Interviewer: The target is an HPt domain-containing protein.

Target sequence: MDTQAAMERLGIDPAGYAPILAVSAREIDKRLELCRAALADGNLADLALHAHTLKSTTSTIGAMKSAQYARSLEHAADAGKIDEAASHLRDLEKELRAVVCSIQAAQREITTTQPAGPTPRS

Starting minibinder: SEEKVREIKDILENPEKREEMKRKLRENRELLDEVDRVLFSSIAEVYQKAKENPEYKEALEDLIDMVQDILPGLAELLA

Computed backbone of the complex, before any changes:
């Protein structure tokens, strides 16, 4: 992920980026489920909508390789190319699982580094 | 922009408005780009306020909770 560029666009530091990443990780998981279901149903219109959302979210957090796969999935769905869409969804899922793993690792690092920051007791 | 996040949540909670939003998003999916931008930039904005004023910590947590409700609500709307 290009985290530096994403933080610059958002105007935040790593501590502010962390909750944005956490929100994004939950959306990614849910949207991948919807992509899989839409593909299984042959609902390519819904698949394109879900792929578009994934393209937007991944671009926002700097996961540009994932955004490229999401764009390819969206285009294949729009073109009615089910086999190509299935291939792109598999590639996208692999990349997004790596992205989510990175987010979870970063969340653990921030919690370890700033254990007192989120408490109201200061 | 916290106001815009509340507007989106209110739309999703209103049956008539959420059906209109569903129709708009299906007709022009690029509106999803704007929705995402509003949600994430609002978190960033309130974070900066909370960094300067610890009193905004609760507002930040509430905003994150709203966004975490909105995102699955949008997914269900478009499913």
């Amino acid at each position: 992920m290009d985290t530096q560029a994403a933080m610059e666009r958002l105007g935040i530091d790593p501590a502010g980026y962390a909750p944005i990443l956490a929100v994004s990780a939950r959306e990614i998981d849910k949207r991948l489920e919807l992509c899989r279901a839409a593909l299984a149903d042959g609902n390519l219109a819904d698949l394109a909508l879900h792929a578009h959302t994934l393209k937007s979210t991944t671009s926002t957090i700097g996961a540009m390789k994932s955004a490229q796969y999401a764009r390819s999935l969206e285009h294949a769905a729009d073109a009615g190319k089910i086999d190509e869409a299935a291939s792109h969804l598999r590639d996208l899922e692999k990349e997004l699982r790596a992205v989510v793993c990175s987010i979870q690792a970063a969340q653990r690092e921030i919690t370890t580094t700033q254990p007192a920051g989120p408490t109201p007791r200061s | 922009s916290e106001e815009k996040v509340r507007e989106i949540k209110d739309i999703l909670e209103n049956p008539e408005k959420r059906e209109e939003m569903k129709r708009k998003l299906r007709e022009n999916r690029e509106l999803l780009d704007e929705v995402d931008r509003v949600l994430f930039s609002s978190i960033a904005e309130v974070y900066q306020k909370a960094k300067e004023n610890p009193e905004y910590k609760e507002a930040l947590e509430d905003l994150i909770d709203m966004v975490q409700d909105i995102l699955p609500g949008l997914a269900e709307l478009l499913a």

Designer: The structures and binding effects here are all model predictions, so experiments might show something different.

Interviewer: The binder's Asp36 hydrogen-bonds to target Ser56 and Thr57. Its Tyr47 lies against target Ile12, Asp13, Ala15 and Gly16, hydrogen-bonding to Asp13. What does Asp36Gln/Tyr47Asn do to complex formation?

Designer: Complex formation is predicted to be strongly disfavoured, so the starting design remains the parent, the best so far on which each variant is built. No reliable bound structure emerges. Losing the broad tyrosine ring is a plausible cause, though the swaps aren't separated.

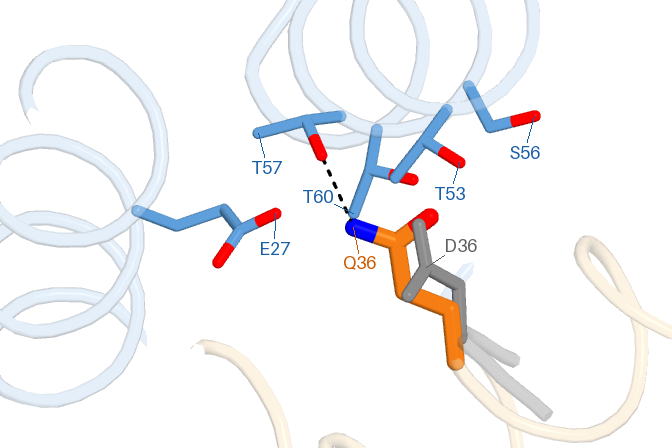
Binder swap Asp36Gln, with the old side chain gray, the new one orange, and target residues including Ser56 and Thr57 blue. Throughout, dashed lines are the polar contacts of just the one model drawn; the text counts only contacts that most of the models share.

Interviewer: Is Arg29Pro/Leu32Val bad news for binding? Binder Arg29 touches target Ala48 and His52 and forms salt bridges with Glu74 and Asp78, while binder Leu32 only grazes the surface.

Designer: Yes, it's predicted to be bad news. Pro29 keeps contact with target His52 and Val32 meets target Thr53, but the salt bridges vanish. That loss probably hurts, and proline may also strain the helix.

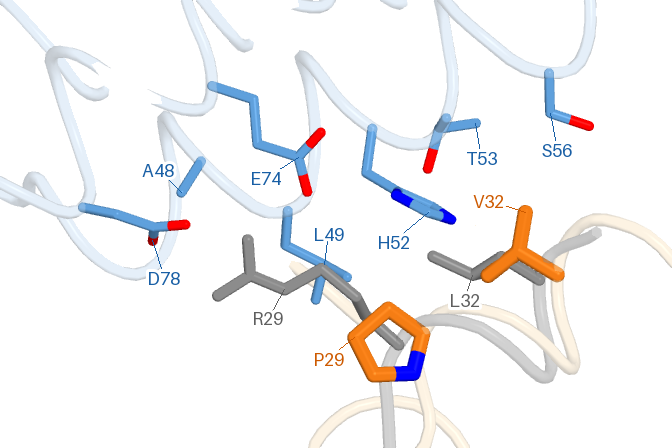
Arg29Pro/Leu32Val with target His52, Thr53, Glu74 and Asp78.

Interviewer: Binder Lys51 forms a salt bridge with target Asp13, and binder Leu71 rests on target Glu27. If we make Lys51Glu/Leu71Phe, do we lose affinity?

Designer: Yes, predicted affinity falls sharply, and the binder can't be placed with confidence. Glutamate may repel target Asp13, and the phenyl ring may crowd the interface.

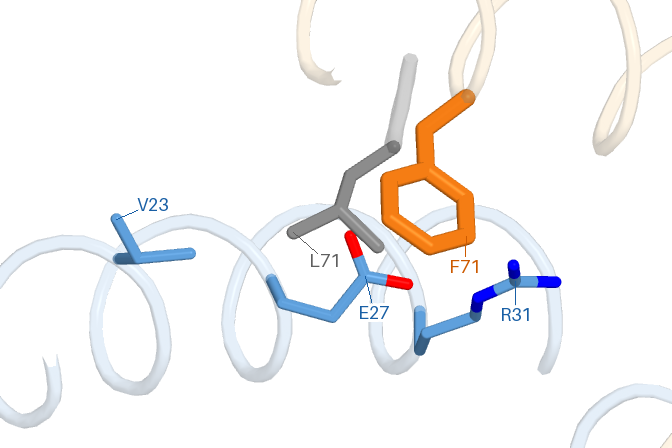
Leu71Phe with target Val23, Glu27 and Arg31.

Interviewer: How would Phe40Met/Lys51Arg change engagement? Binder Phe40 sits against target Ile20, Val23 and Thr60, and Lys51 has that salt bridge.

Designer: It greatly weakens modelled engagement, leaving no dependable pose. Arginine keeps the positive charge, so I suspect flexible methionine replaces the ring poorly on this largely hydrophobic patch, but either swap could contribute.

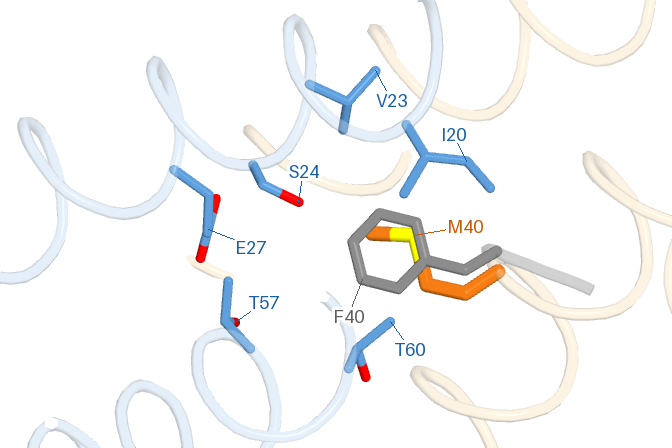
Phe40Met with target Ile20, Val23 and Thr60.

Interviewer: Predict the effect of Arg29Pro/Ile43Val on complex formation. Binder Arg29 pairs with target Glu74 and Asp78, and binder Ile43 touches target Ile20.

Designer: Complex formation is predicted to be heavily disfavoured. There's no trustworthy structure to inspect, but both variants with Pro29 fare poorly, which suggests the arginine matters. The shorter valine may add to the cost.

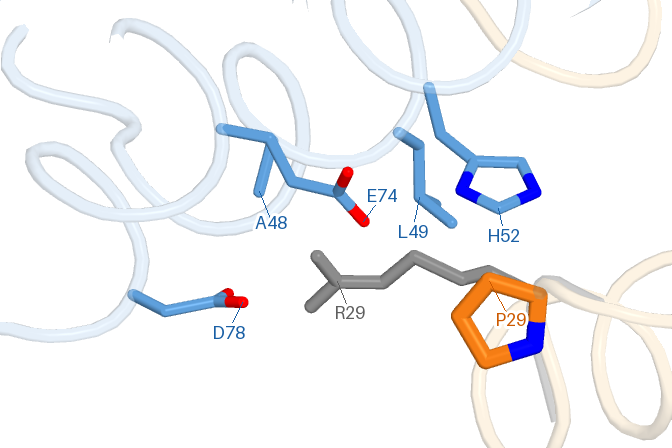
Arg29Pro with target His52, Glu74 and Asp78.

Interviewer: Binder Glu30 just brushes target His52, and binder Ala75 contacts target Lys30. Is Glu30Asp/Ala75Met bad news?

Designer: Yes, binding is expected to weaken. Asp30 stays marginal, while Met75 reaches target Lys30, Arg31 and Leu34. These broader contacts don't explain the decline.

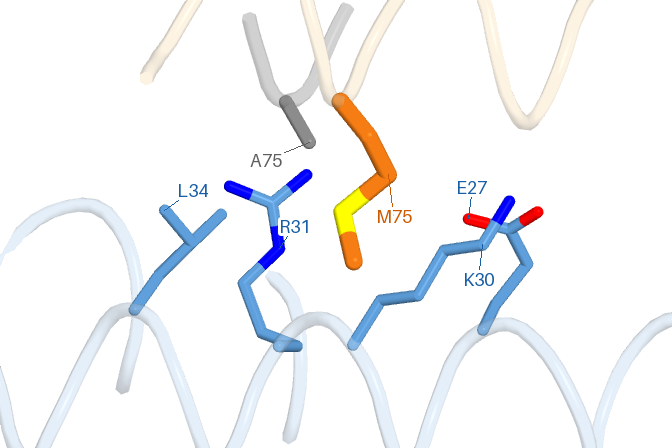
Ala75Met with target Lys30, Arg31 and Leu34.

Interviewer: Do we lose affinity with Asp36Glu/Lys57Gln? Binder Asp36 bonds to target Ser56 and Thr57, while binder Lys57 has no lasting contact.

Designer: No, we gain predicted affinity, and this becomes the parent. Glu36 keeps the bond to target Thr57, drops the one to Ser56 and approaches the like-charged Glu27. That hardly accounts for a gain, and Gln57 stays off the interface, so I can't credit either swap.

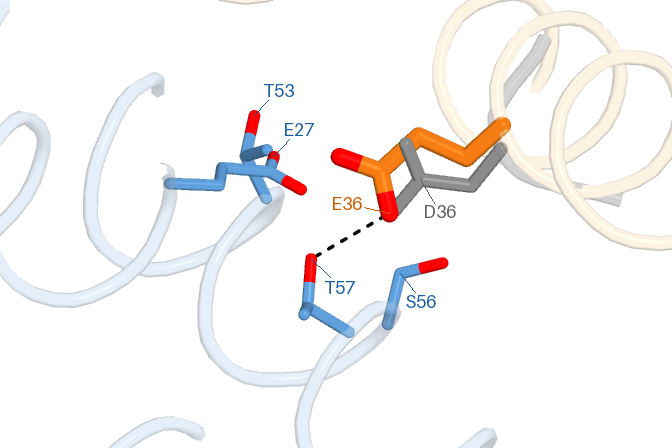
Asp36Glu with target Glu27, Ser56 and Thr57.

Interviewer: Binder Gln48 hydrogen-bonds to the backbone of Gly11 in a target loop. How would Gln48Asn change engagement?

Designer: It strengthens computed engagement and is carried forward. Asn48 makes the same bond. A shorter amide has less freedom to lose on binding, which may explain the benefit.

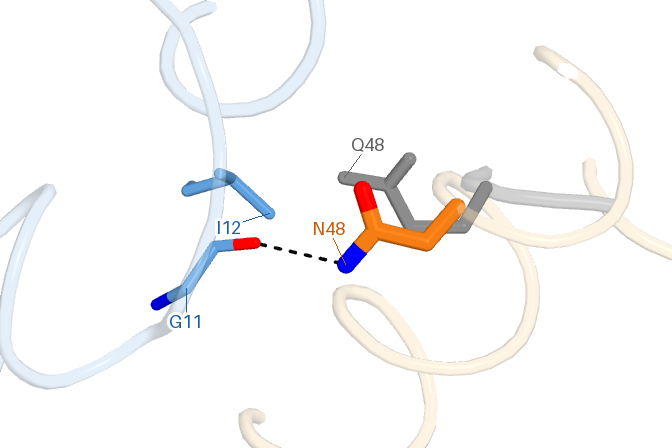
Gln48Asn with target Gly11 and Ile12.

Interviewer: What does Glu30Lys/Leu60Tyr do to complex formation? Binder Glu30 skims target His52, and binder Leu60 has no consistent partner on the target.

Designer: It's predicted to leave complex formation about the same, so the parent stays. Lys30 still skims target His52 and Tyr60 grazes target Pro19. Binder Ile64 loses its contact with that proline, and binder Gln68 its hydrogen bond to target Arg26, apparently at little net cost.

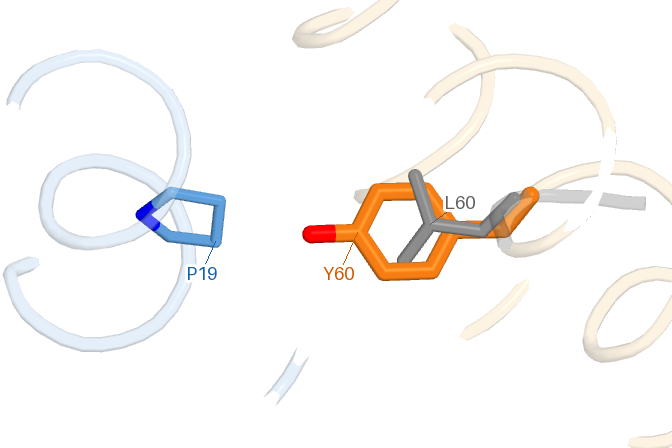
Leu60Tyr with target Pro19.

Interviewer: Is Glu36Gln/Pro72Ser bad news? Binder Glu36 bonds to target Thr57 near target Glu27, and binder Pro72 makes no stable contact.

Designer: No, the prediction is good news, and both swaps enter the parent. Gln36 keeps the hydrogen bond without putting a negative charge beside target Glu27. That relief is a likely reason, though Ser72, still off the interface, could help by removing a proline from a helix.

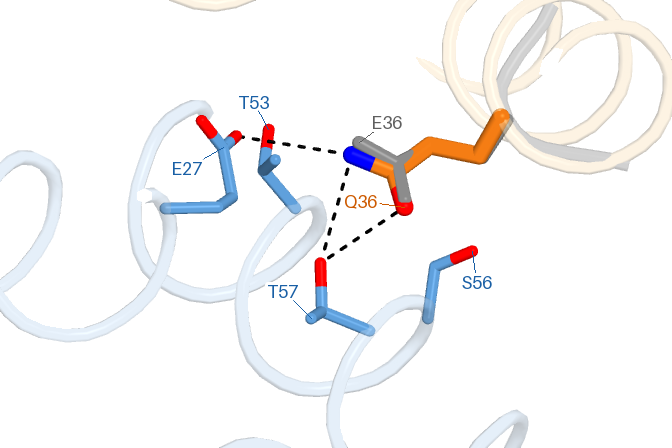
Glu36Gln with target Glu27 and Thr57.

Interviewer: Binder Ala44 touches target Leu10, and binder Leu71 touches target Glu27. If we make Ala44Phe/Leu71Tyr, do we lose affinity?

Designer: Yes, computed affinity falls steeply. Phe44 adds contact with target Ile12 and Tyr71 with target Val23, but the binder loses its hydrogen bond to target Gly11 and its salt bridge to target Asp13. The bulky rings may push it away from that loop.

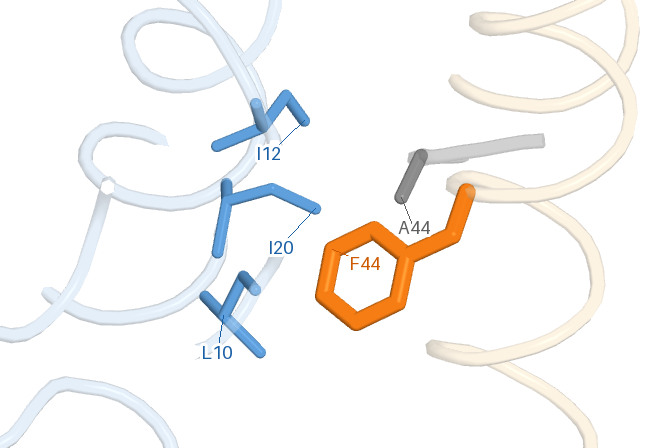
Ala44Phe with target Leu10, Ile12 and Ile20.

Interviewer: How would Phe40Tyr/Ile64Met change engagement? Binder Phe40 covers target Ile20, Val23 and Thr60, and binder Ile64 leans on target Pro19.

Designer: It weakens predicted engagement. Both residues keep those contacts, and Tyr40 also touches target Ser24 and hydrogen-bonds to target Glu27, while binder Leu32 slips off target Leu49. Burying the hydroxyl may cost more than its bond repays, though Met64 could share the blame.

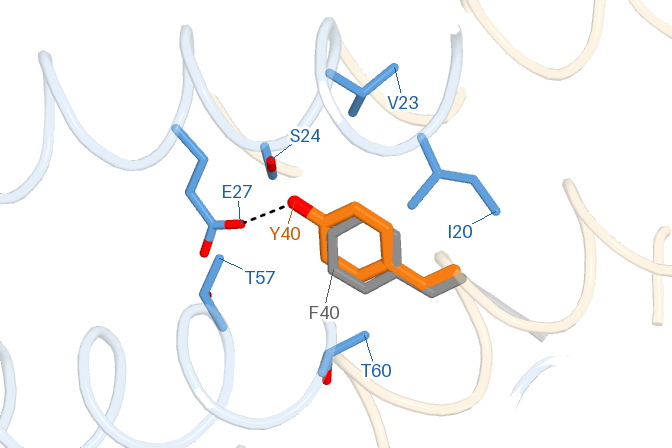
Phe40Tyr with target Ile20, Val23, Ser24 and Glu27.

Interviewer: Predict the outcome of Ile64Val alone, at that binder position against target Pro19.

Designer: Complex formation is predicted to be essentially unaffected, and the parent keeps isoleucine. Val64 only brushes target Pro19 and Val23, so close packing here seems to contribute little.

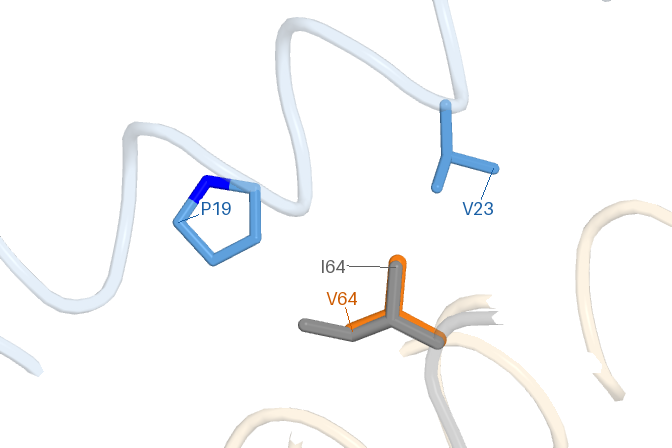
Ile64Val with target Pro19 and Val23.

Interviewer: Is Ala44Val bad news, where the binder's alanine meets target Leu10?

Designer: No, it's predicted to be neither good nor bad, and isn't kept. Val44 reaches target Leu10 and Ile12, and binder Gln36 settles against target Thr57. There seems to be room for a small branched side chain, but no reward.

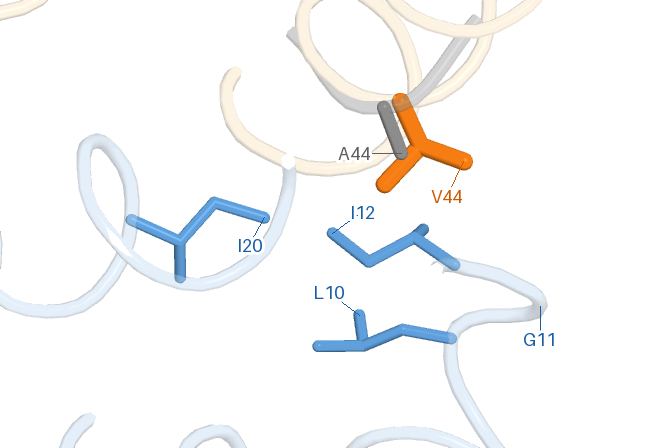
Ala44Val with target Leu10 and Ile12.

Interviewer: Binder Phe40 occupies the patch around target Ile20, and binder Leu71 lies along target Glu27. Does Phe40Tyr/Leu71Val cost affinity?

Designer: Yes, expected affinity falls. Val71 keeps its contact, and Tyr40 again adds target Ser24 and a hydrogen bond to target Glu27. Tyrosine now fares worse with two different partners, which points toward the hydroxyl without isolating it.

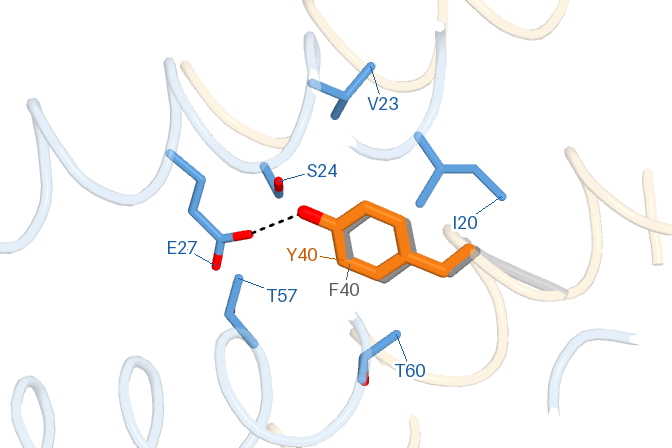
Phe40Tyr with target Ile20, Ser24, Glu27 and Thr60.

Interviewer: How would Leu74His/Leu78Pro change engagement? Binder Leu74 scarcely reaches target Arg31, and binder Leu78 rests against target Leu49.

Designer: It severely weakens modelled engagement. His74 contacts and hydrogen-bonds to target Arg31, but binder positions 78 and 32 both lose target Leu49, and binder Ala75 leaves target Lys30. Proline probably disturbs the helix end as well as removing a hydrophobic contact, though histidine's share is unknown.

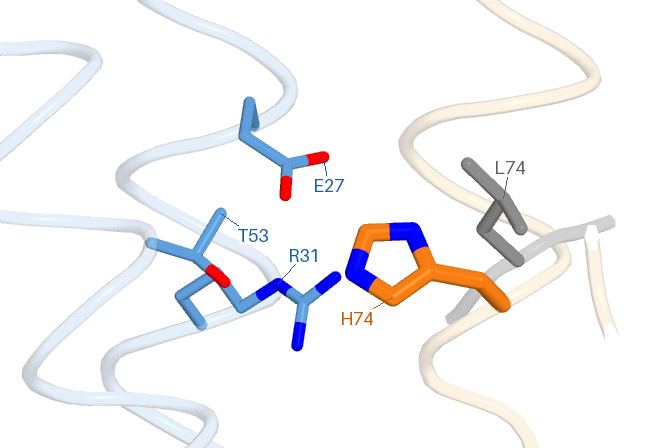
Leu74His with target Glu27, Arg31 and Thr53.

Interviewer: Binder Arg26 forms a salt bridge with target Asp46, and binder Gln36 bonds to target Thr57. What does Arg26Asn/Gln36Tyr do to complex formation?

Designer: Complex formation is predicted to be disfavoured. Asn26 loses the bridge and merely grazes target Leu49. Tyr36 trades target Thr57 for hydrogen bonds to target Glu27 and Arg31, and lies against Glu27, Thr53 and Ser56. The ring may suit this polar site poorly despite its added contacts, but the swaps aren't separated.

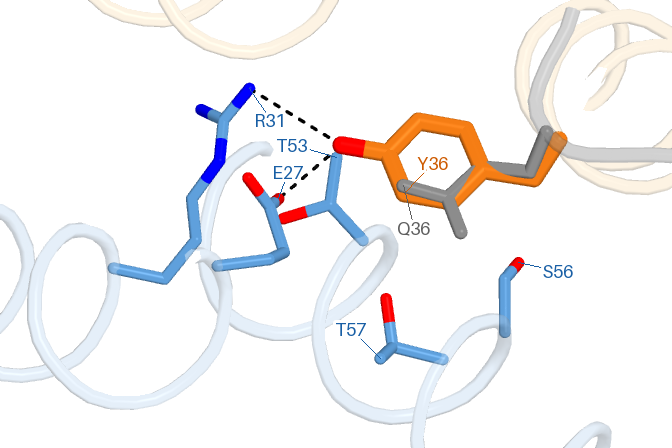
Gln36Tyr with target Glu27, Arg31, Thr53, Ser56 and Thr57.

Interviewer: Is Arg26Gln/Ile64Val bad news, given that binder Arg26 pairs with target Asp46 and binder Ile64 touches target Pro19?

Designer: No, it's neither good nor bad for predicted binding, so the parent stands. Gln26 only skims target Asp46 and Leu49, and Val64 skims target Pro19 and Val23. The bridge looks dispensable, which makes Tyr36 the likelier culprit in the previous variant.

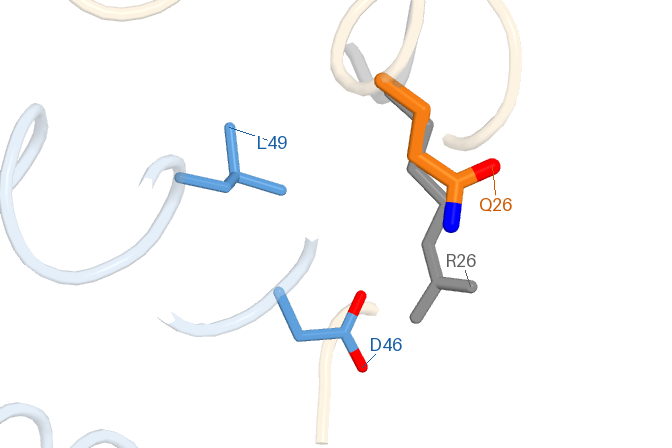
Arg26Gln with target Asp46 and Leu49.

Interviewer: Binder Leu32 contacts target Leu49, and binder Lys51 pairs with target Asp13. If we make Leu32Met/Lys51Gly, do we lose affinity?

Designer: No, predicted affinity is roughly kept, and the parent is unchanged. Gly51 loses the bridge, Met32 shifts to target Thr53, and binder Gln36 gains a hydrogen bond to target Ser56. Either the bridge is worth little or the new contacts compensate.

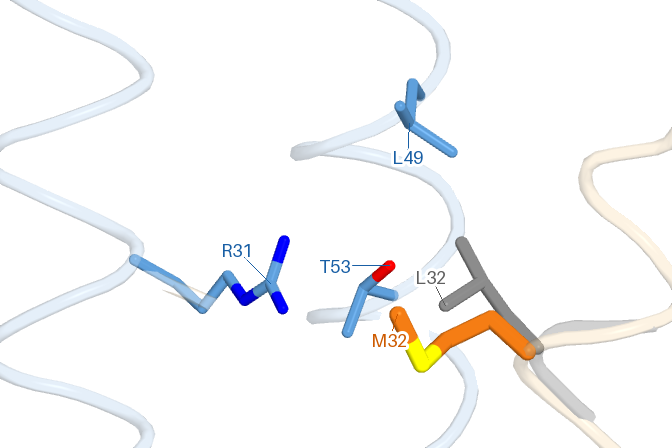
Leu32Met with target Arg31, Leu49 and Thr53.

Interviewer: Which design comes out best overall?

Designer: The one carrying Asp36Gln/Gln48Asn/Lys57Gln/Pro72Ser. It is predicted to bind far better than the start, with a confidently modelled interface.

Its sequence: SEEKVREIKDILENPEKREEMKRKLRENRELLDEVQRVLFSSIAEVYNKAKENPEYQEALEDLIDMVQDILSGLAELLA

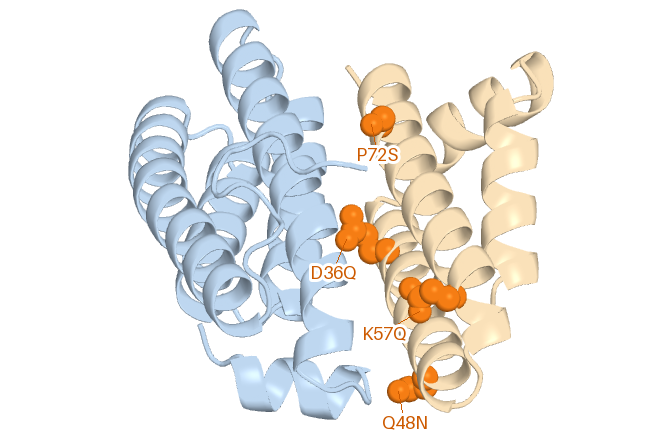
The whole final complex, with the target pale blue, the binder pale orange and side chains that differ from the start as orange spheres.

Interviewer: What does this target want from a binder?

Designer: The predictions favour an interface carried mainly by the binder's third helix, though paired swaps leave many individual roles inferred. Binder Phe40 supplies a plain aromatic ring for target Ile20, Val23 and Thr60, with binder Ile43 alongside. Binder Tyr47 covers the target's surface from Ile12 to Gly16, and binder Arg29 brings a positive charge to target Glu74 and Asp78. Neutral amides are favoured at binder positions 36 and 48: glutamine to bond with target Thr57 beside the acidic Glu27, and the shorter asparagine for the backbone of target Gly11. On the binder's fourth helix, the best design keeps leucines at 71 and 78.

Binder position 44 accepts alanine or valine, 64 tolerates valine, and the salt bridges from 26 and 51 appear negotiable. The predictions disfavour variants with proline at 29 or 78, tyrosine or methionine at 40, or aromatic rings at 36, 44 or 71. Several of those add contacts and still fare worse, so the predictions favour matching size and charge to each site over simply touching more of the target.